# Editing a nanobody against a bacterial DUF4143 protein

A phenylalanine ends the chain of this target, a bacterial DUF4143 domain-containing protein, and offers a binder both an aromatic ring and a terminal backbone to engage. The sequence used here may be one domain of the full protein, and the binder is a 118-residue nanobody.

Target: MNLSQRSVLRLREEGYLVENVEKYNAFTKRRNDLFGVIDLLAIGPKETVAVQVTSKGNMSSRIKKIEESENLPLMLGAGWRILVHGWFKEKNRWQVKEFEF

Starting nanobody: QVQLVESGGGLVQPGGSLRLSCAASGFTFKDYLFNWYRQVPGQGLEWVTSIFTSGKTIYADSVKGRFTVSRDNPKSTVSLQMNSLKPEDTGVYYCMALSYLEDNGKHWGQGTQVTVSS

Folding the sequences together gives this model.
């Protein structure tokens, strides 16, 4: 199970409607994040939660990428919650560190 | 013990100015980004502006051009200069500090009231 699938399951357990919103670009052969920064979109009754999924070791780099995104002001201004999930194994169990803007 | 203390709120006429201050203690100030949020009567919390560890700033469209956020790392303060104030800017303004580097790296101040009224 990859890290995005772990975040999807976690968010669905919390009651969100969740979609992976990365898109494959056939020219660059790379997956692109929504608005440059978002892997998952999670919809609840009163909120939209946008989630970037990574390993704990890469969280700092991903947080900086989101900080520098020209799209961040509009997402925050629209009331979106912006989360980073940093997955890691501890004592052979998967754990997640959350950071919310 | 981490503390954030906002000050500088008050009553001002439309078109006036206020300067809010957020005094921080109990953590390594330079490692934190800071947000200003406001609670507008009858609405939820609204993001206003952010200042990152790099000094980069971003603003909500509703305040861009009128508000300026700054930080003074030696003095451990964040300031919000609010110009051309409008009645819709009325609310309780909260300073919020964030760091990824600490386990409990999200802290809120108590808020300061800003009232823009004739």
């Amino acid at each position: 199970m990859n890290l995005s699938q772990r975040s999807v399951l976690r968010l669905r357990e919390e009651g969100y409607l969740v979609e992976n919103v990365e898109k494959y670009n056939a020219f660059t052969k790379r997956r692109n994040d929504l608005f440059g920064v978002i892997d998952l979109l999670a919809i609840g009754p009163k909120e939209t939660v946008a989630v970037q999924v990574t390993s704990k070791g890469n969280m700092s780099s991903r947080i900086k990428k989101i900080e520098e995104s020209e799209n961040l002001p509009l997402m925050l201004g629209a009331g979106w919650r912006i989360l980073v999930h940093g997955w890691f194994k501890e004592k052979n169990r998967w754990q997640v560190k959350e950071f919310e803007f | 013990q981490v503390q954030l203390v906002e000050s500088g709120g008050g009553l001002v006429q439309p078109g006036g100015s206020l300067r809010l201050s957020c005094a921080a203690s109990g953590f390594t100030f330079k490692d934190y980004l800071f947000n200003w949020y406001r609670q507008v009567p009858g609405q939820g919390l609204e993001w206003v502006t952010s200042i990152f560890t790099s000094g980069k700033t971003i603003y909500a469209d509703s305040v861009k051009g009128r508000f300026t956020v700054s930080r003074d790392n030696p003095k451990s303060t964040v300031s919000l200069q609010m110009n051309s104030l409008k009645p819709e800017d009325t609310g309780v303004y909260y300073c919020m500090a964030l760091s990824y580097l600490e386990d409990n790296g999200k802290h809120w101040g108590q808020g300061t009231q800003v009232t823009v009224s004739s």

That phenylalanine, F101, follows a target strand carrying K97, F99 and E100. The site also includes helical residues, among them M59, S60, I63, E67, E68, L72, P73, L76 and G77. At the start, the nanobody's CDR3 lies against the strand and the helix around I63, CDR2 covers the stretch from E67 to P73, and framework residue W47 rests on the target's P73, L76 and G77.

Structures and binding effects alike are computed predictions, not measurements. Each variant is compared with the parent sequence, the best design up to that point. Numbering is sequential along each chain and follows no antibody scheme.

## 1. I58V

After I58V, the binder is predicted to hold on to the target far more loosely than the parent sequence does. In CDR2, I58 rests against the target's L72 and P73. Valine is just one carbon shorter, yet the variant has no reliable pose, which suggests that this hydrophobic patch needs isoleucine's full reach.

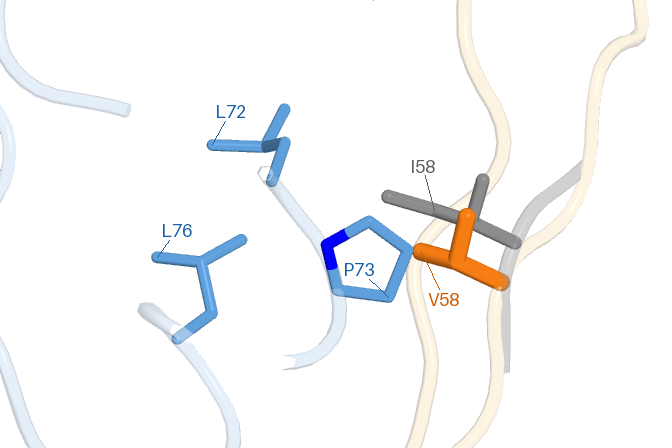
I58V beside target residues L72, P73 and L76, with the old side chain gray, the new one orange and the target's residues blue. Dashes in these pictures mark polar contacts in a single prediction; only those that persist from model to model count as bonds in the text.

## 2. N35S

With N35S, the modelled binder grips the target less firmly. N35, in CDR1, only grazes the target's F101, and with serine the binder's placement becomes uncertain. So faint a contact hardly explains the loss, though a shorter polar side chain may be less able to reach the end of the target chain.

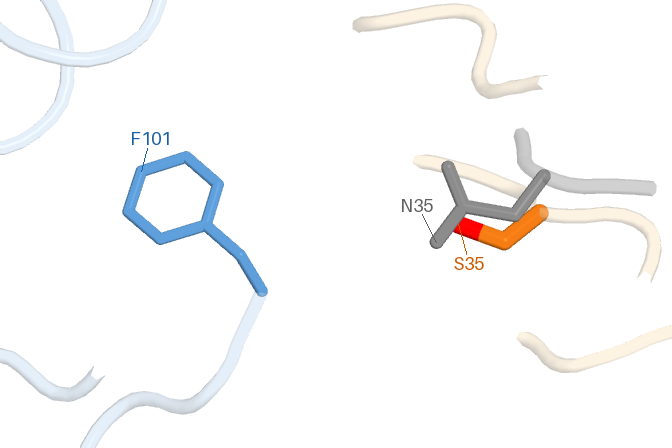
N35S near the target's F101.

## 3. S50A

With S50A, the predicted complex seems about as tightly bound, and the parent sequence stays. S50 of CDR2 brushes the target's L76, while alanine makes no consistent contact, and the binder's W47 loses touch with target G77. The serine hydroxyl appears to contribute little.

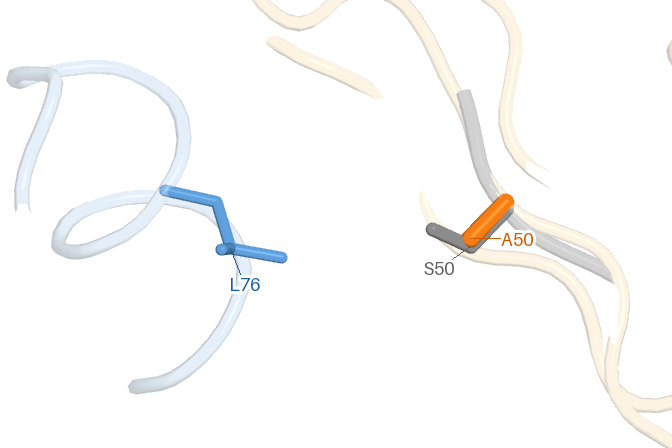
S50A near the target's L76.

## 4. K56R

The modelled interface after K56R is plausibly more stable. In CDR2, K56 hydrogen-bonds to the backbone of the target's E67 and E68. Arginine keeps the bond to E67 and lies against E68 instead.

Neither side chain forms a salt bridge with these glutamates. The gain may come from arginine's broad, flat guanidinium group, which can donate hydrogen bonds while covering more surface. K56R joins the parent sequence.

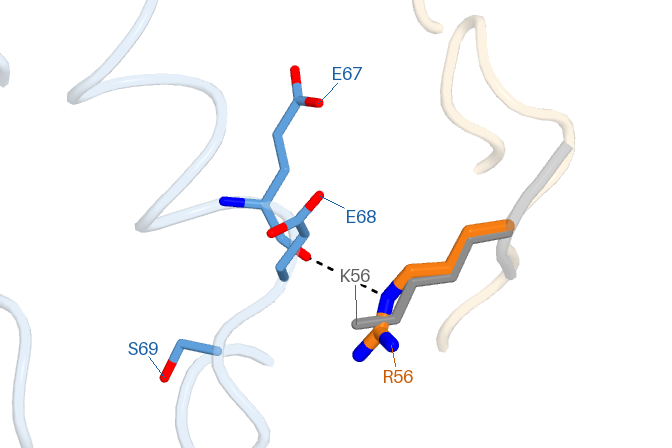
K56R with the target's E67, E68 and S69.

## 5. R56Q/I58N/L98F

Next to the parent sequence, the R56Q/I58N/L98F variant is predicted to bind far worse, and it has no dependable pose. Glutamine removes the positive charge beside the target's E67 and E68, and asparagine puts a polar group on target L72 and P73. In CDR3, phenylalanine adds bulk where leucine meets the target's F99 and F101. Any of these could be costly, and their effects cannot be separated.

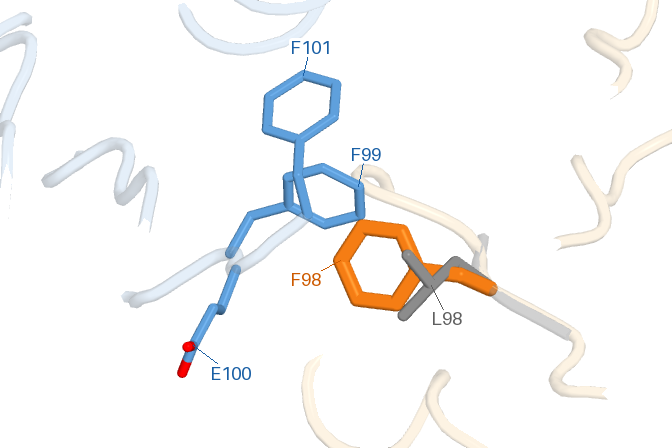
L98F with the target's F99, E100 and F101, shown with the variant laid onto the earlier design's pose.

## 6. F52Q

As for F52Q, the binder ends up with far weaker predicted binding. The ring of F52, in CDR2, lies against the target's E67. With glutamine the nanobody adopts a different pose, in which Q52 hydrogen-bonds to the backbone of target R12 and touches E13. New contacts are not necessarily progress: these belong to a much less favorable arrangement, and the ring may have been helping to hold the original one.

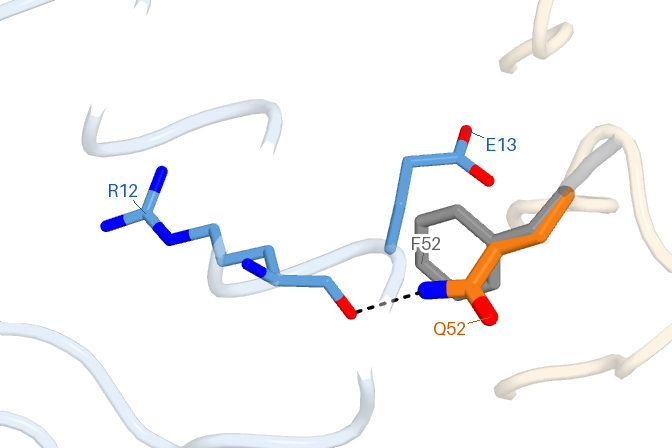
F52Q with the target's R12 and E13, shown with the old binder laid onto the new pose.

## 7. F52D

After F52D, the binder is expected to hold the target far more loosely than the parent sequence does. No credible pose emerges. Aspartate would bring a negative charge close to the target's E67, but neutral glutamine also fares badly, so the loss of a large nonpolar surface is the likelier common cause.

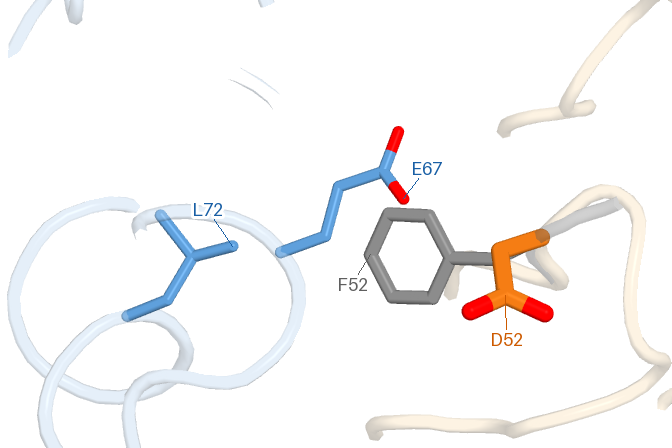
F52D with the target's E67 and L72, shown with the variant laid onto the earlier design's pose.

## 8. R56A

With R56A, the binder's predicted grip is far less firm, and its pose is unresolved. Alanine can neither reach the backbone of the target's E67 nor cover E68. Since lysine and arginine both support a pose, this position seems to need a long, positively charged hydrogen-bond donor.

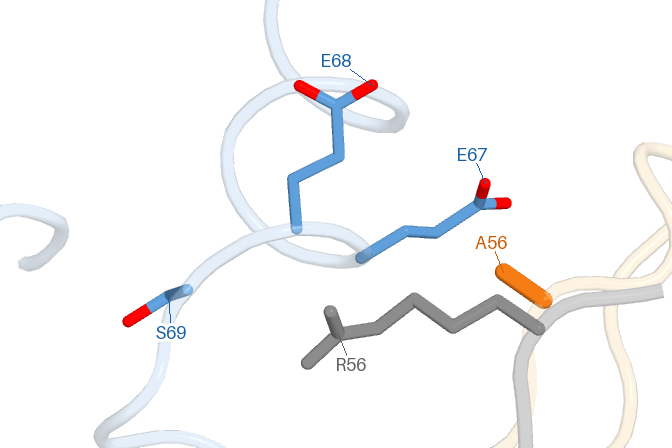
R56A with the target's E67, E68 and S69.

## 9. L98S

With L98S, the modelled complex seems far more tightly bound. Leucine sits against the target's F99 and F101. Serine keeps the contact with F99, gives up F101 and hydrogen-bonds to the backbone of target E100. CDR1 also engages: the binder's L33 now meets both phenylalanines, and N35 hydrogen-bonds to the backbone of F101.

Leucine looks like a natural partner for aromatic rings, but here it may keep the surfaces apart. A small polar residue plausibly lets the end of the target chain settle against the nanobody. L98S is carried forward.

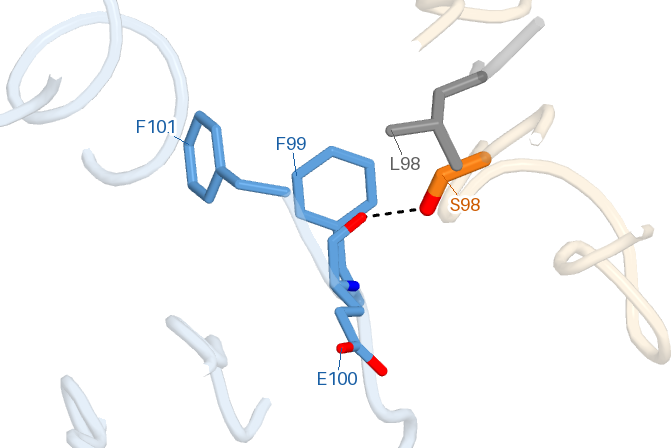
L98S with the target's F99, E100 and F101.

## 10. S98Y

The interface after S98Y is predicted to be far less stable, with no well-defined pose. Tyrosine has a hydroxyl too, but carries it on the far end of a bulky ring. It probably cannot reproduce serine's bond to the backbone of target E100, and may crowd F99 and F101.

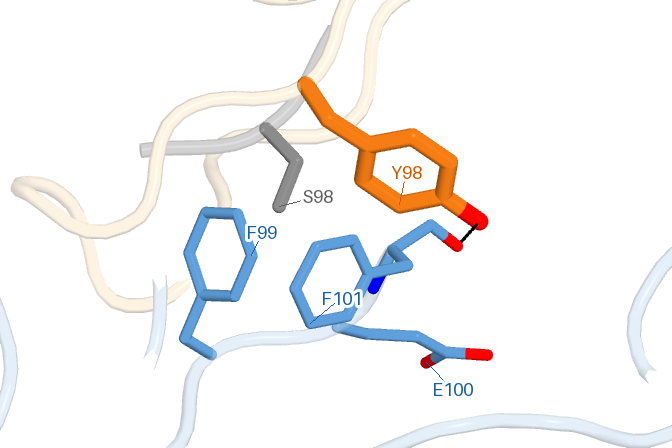
S98Y with the target's F99, E100 and F101.

## 11. L33M/Y59N/Y100H

Compared with the parent sequence, the L33M/Y59N/Y100H variant is predicted to bind better. Methionine at 33 covers the target's F99 and F101 as leucine does, and CDR2 position 59 only skims target P73 with either side chain.

In CDR3, histidine keeps tyrosine's contacts with the target's M59, S60, I63 and F99. It gains a hydrogen bond to S60, while the backbone bond from this position to target K97 disappears. This variant alone cannot show which edit helps, and all three enter the parent sequence.

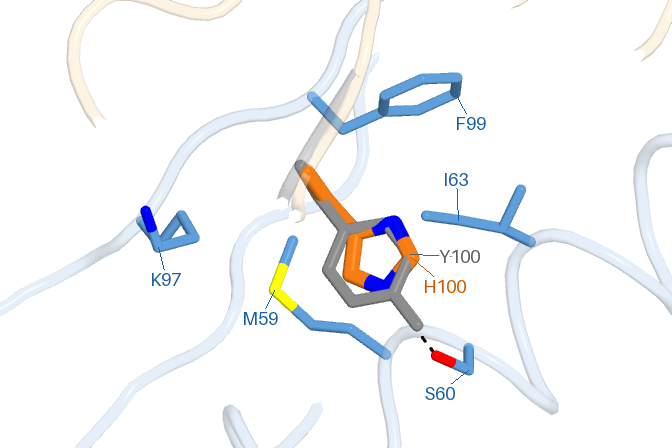
Y100H with the target's M59, S60, I63, K97 and F99.

## 12. F52L

As for F52L, the binder ends up binding worse in the prediction. By now F52 touches both E67 and F101 of the target, whereas leucine reaches only E67. The binder's hydrogen bonds from N35 to the F101 backbone and from S54 to E67 vanish, although its Y37 picks up a bond to the F101 backbone. Leucine's nonpolar character seems to do part of the job, with the ring needed to span both target residues.

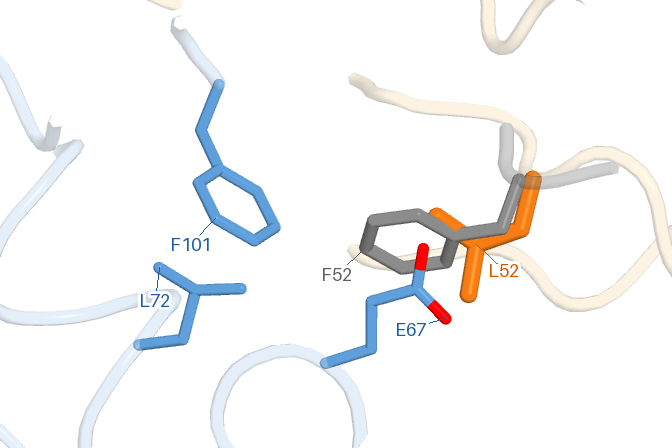
F52L with the target's E67, L72 and F101.

## 13. E102Q

After E102Q, the binder is predicted to hold on about as tightly as the parent sequence, which is kept. This CDR3 position hydrogen-bonds to the target's K97 through its own backbone, and glutamine preserves that bond. The negative charge appears dispensable despite the nearby lysine.

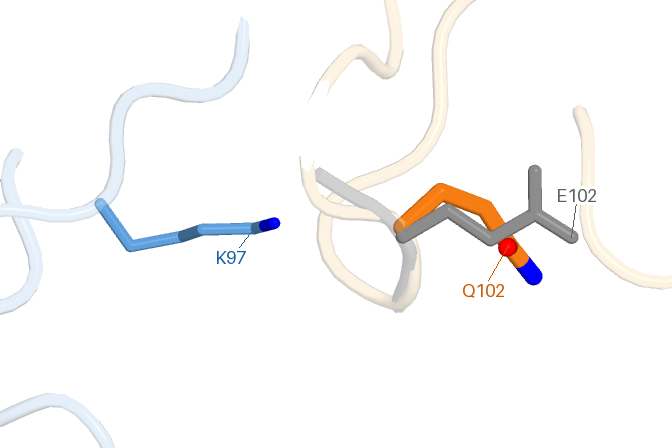
E102Q beside the target's K97.

## 14. S98R

With S98R, the modelled binder holds the target far less firmly. Locally, arginine looks attractive: it keeps the contact with target F99 and the bond to the E100 backbone, and adds packing and a salt bridge with E100.

Elsewhere, the binder's M33 and N35 lose their contacts with target F101, and S54 loses its bond to E67. The large side chain probably disturbs the close fit that serine allows, at a cost the salt bridge does not repay.

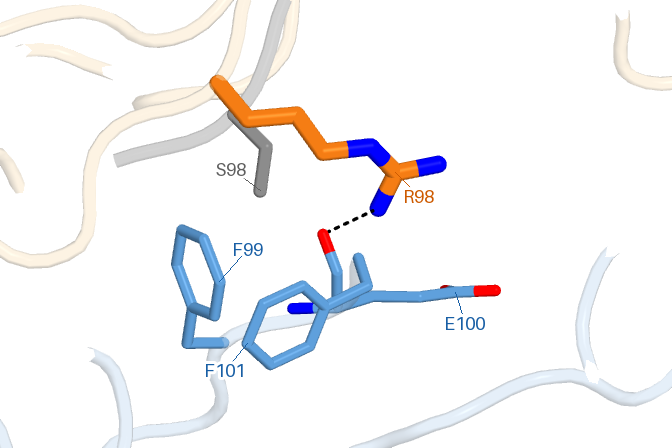
S98R with the target's F99, E100 and F101.

## 15. E102P

With E102P, the predicted complex seems more loosely bound. The backbone bond to the target's K97 survives, but the binder's N35 no longer bonds to the backbone of target F101. Proline restricts backbone geometry, so it may reshape CDR3 enough to affect a contact made by another loop.

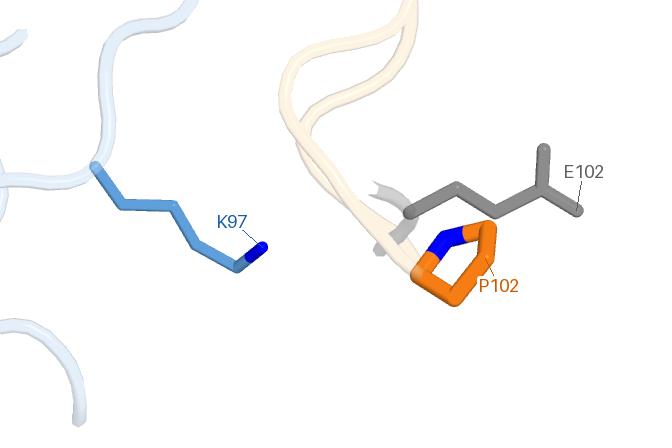
E102P beside the target's K97.

## 16. E102D

The modelled interface after E102D is plausibly as stable as before, and the edit is not kept. Aspartate shortens the side chain while preserving the backbone bond to target K97. Together with glutamine and proline, it suggests that backbone shape matters more here than side-chain length or charge.

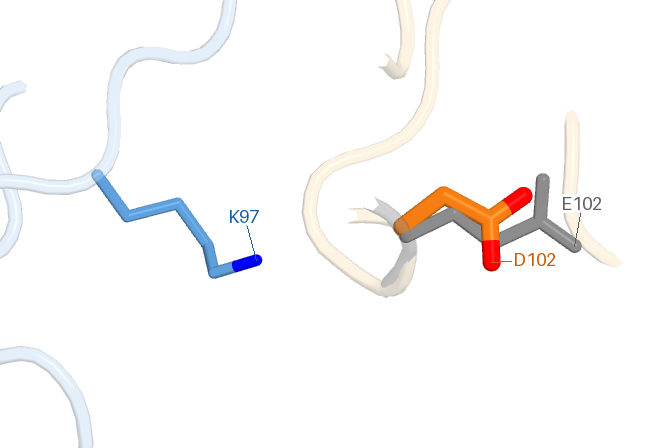
E102D beside the target's K97.

## 17. H100Y

Next to the parent sequence, the H100Y variant is predicted to bind about equally well, so histidine stays. Tyrosine covers the same target residues, M59, S60, I63 and F99, without the hydrogen bond to S60. Either ring apparently suits this spot. The reversal also suggests that the gain in variant 11 owes more to L33M, Y59N or both, though their contacts do not show why.

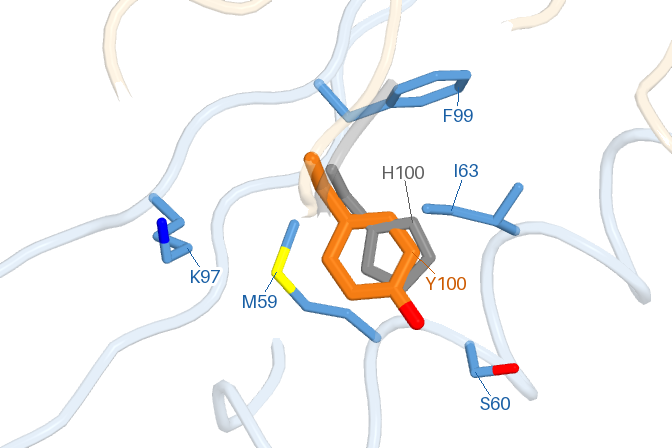
H100Y with the target's M59, S60, I63, K97 and F99.

## 18. F52L/S98T/E102R

As for F52L/S98T/E102R, the binder ends up with far worse predicted binding and no trustworthy pose. F52L is already unfavorable alone. Threonine adds a methyl group in the seemingly tight space by the target's F99 and E100, and arginine brings positive charge near target K97. Either could deepen the loss, but neither is tested by itself.

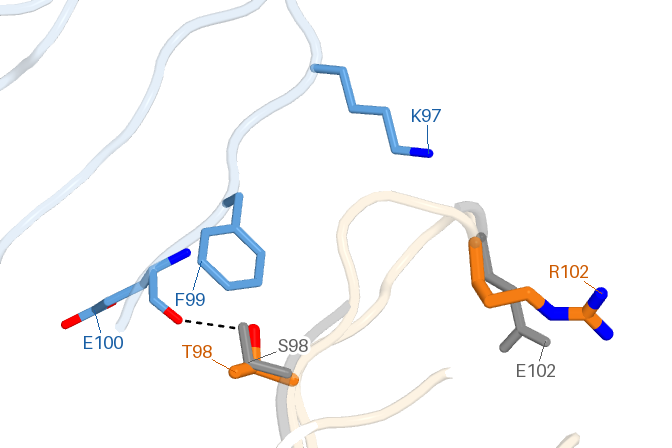
S98T and E102R with the target's K97, F99 and E100.

## 19. S50F

After S50F, the binder is expected to hold on far more loosely than the parent sequence does. Where serine grazes the target's L76, phenylalanine presses against both L76 and F101. Meanwhile, the binder's M33 and N35 lose target F101, and S54 loses its bond to E67, just as with S98R. Since alanine is tolerated here, bulk is the probable problem: the new ring may displace F101 from its other partners.

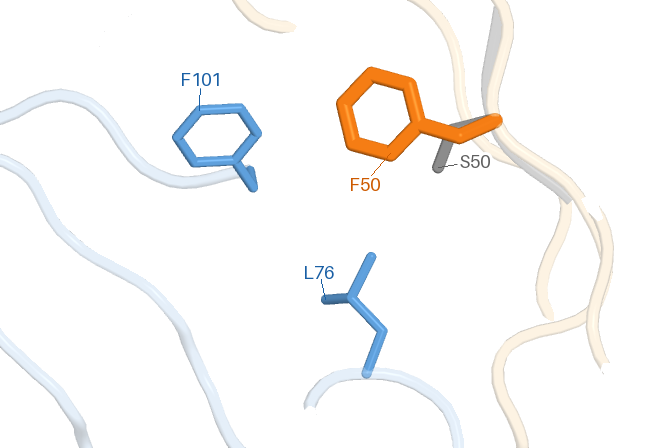
S50F with the target's L76 and F101.

## What this target wants from a binder

The best design is variant 11, which carries L33M/K56R/Y59N/L98S/Y100H relative to the start. It is predicted to bind far better than the starting nanobody, with a confidently modelled interface.

Final nanobody: QVQLVESGGGLVQPGGSLRLSCAASGFTFKDYMFNWYRQVPGQGLEWVTSIFTSGRTINADSVKGRFTVSRDNPKSTVSLQMNSLKPEDTGVYYCMASSHLEDNGKHWGQGTQVTVSS

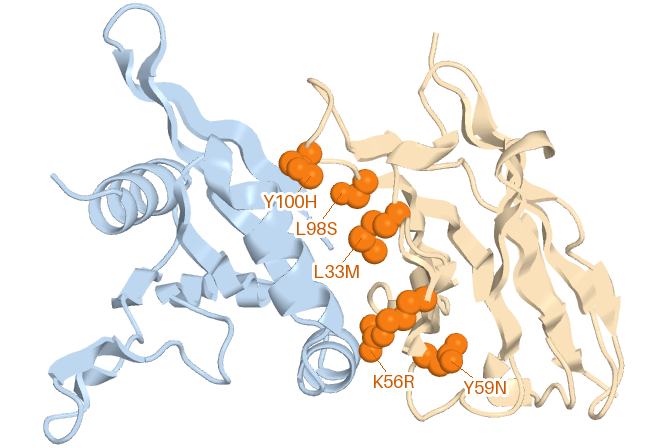
The whole final complex, with the target pale blue, the binder pale orange and the side chains that differ from the start as orange spheres.

The predictions favor a close fit around the end of the target chain. A small serine at binder position 98 bonds to the backbone of target E100 and appears to leave room for the binder's M33 to cover F99 and F101, and for N35 to bond to the F101 backbone. Binder position 50 does best small, as serine or alanine.

Along the target's helices, the predictions favor phenylalanine at binder position 52, between target E67 and F101, and arginine at 56, bonded to the E67 backbone. Isoleucine at 58 suits the target's L72 and P73, and either histidine or tyrosine at 100 suits its M59, S60, I63 and F99. Binder position 102 reaches target K97 through its backbone and accepts glutamate, glutamine or aspartate.

Several unedited binder residues complete the modelled interface. W47 rests on the target's P73, L76 and G77, S54 bonds to target E67, and D103 forms a salt bridge with target K97. The binder's K106 forms another with target E100, although it also lies near the like-charged R81.

The predictions argue against bulk at binder positions 50 and 98, shortened side chains at 35, 56 and 58, polar replacements at 52, and proline at 102. Above all, they disfavor a new contact that comes at the expense of the existing fit around the target's F101 and E67.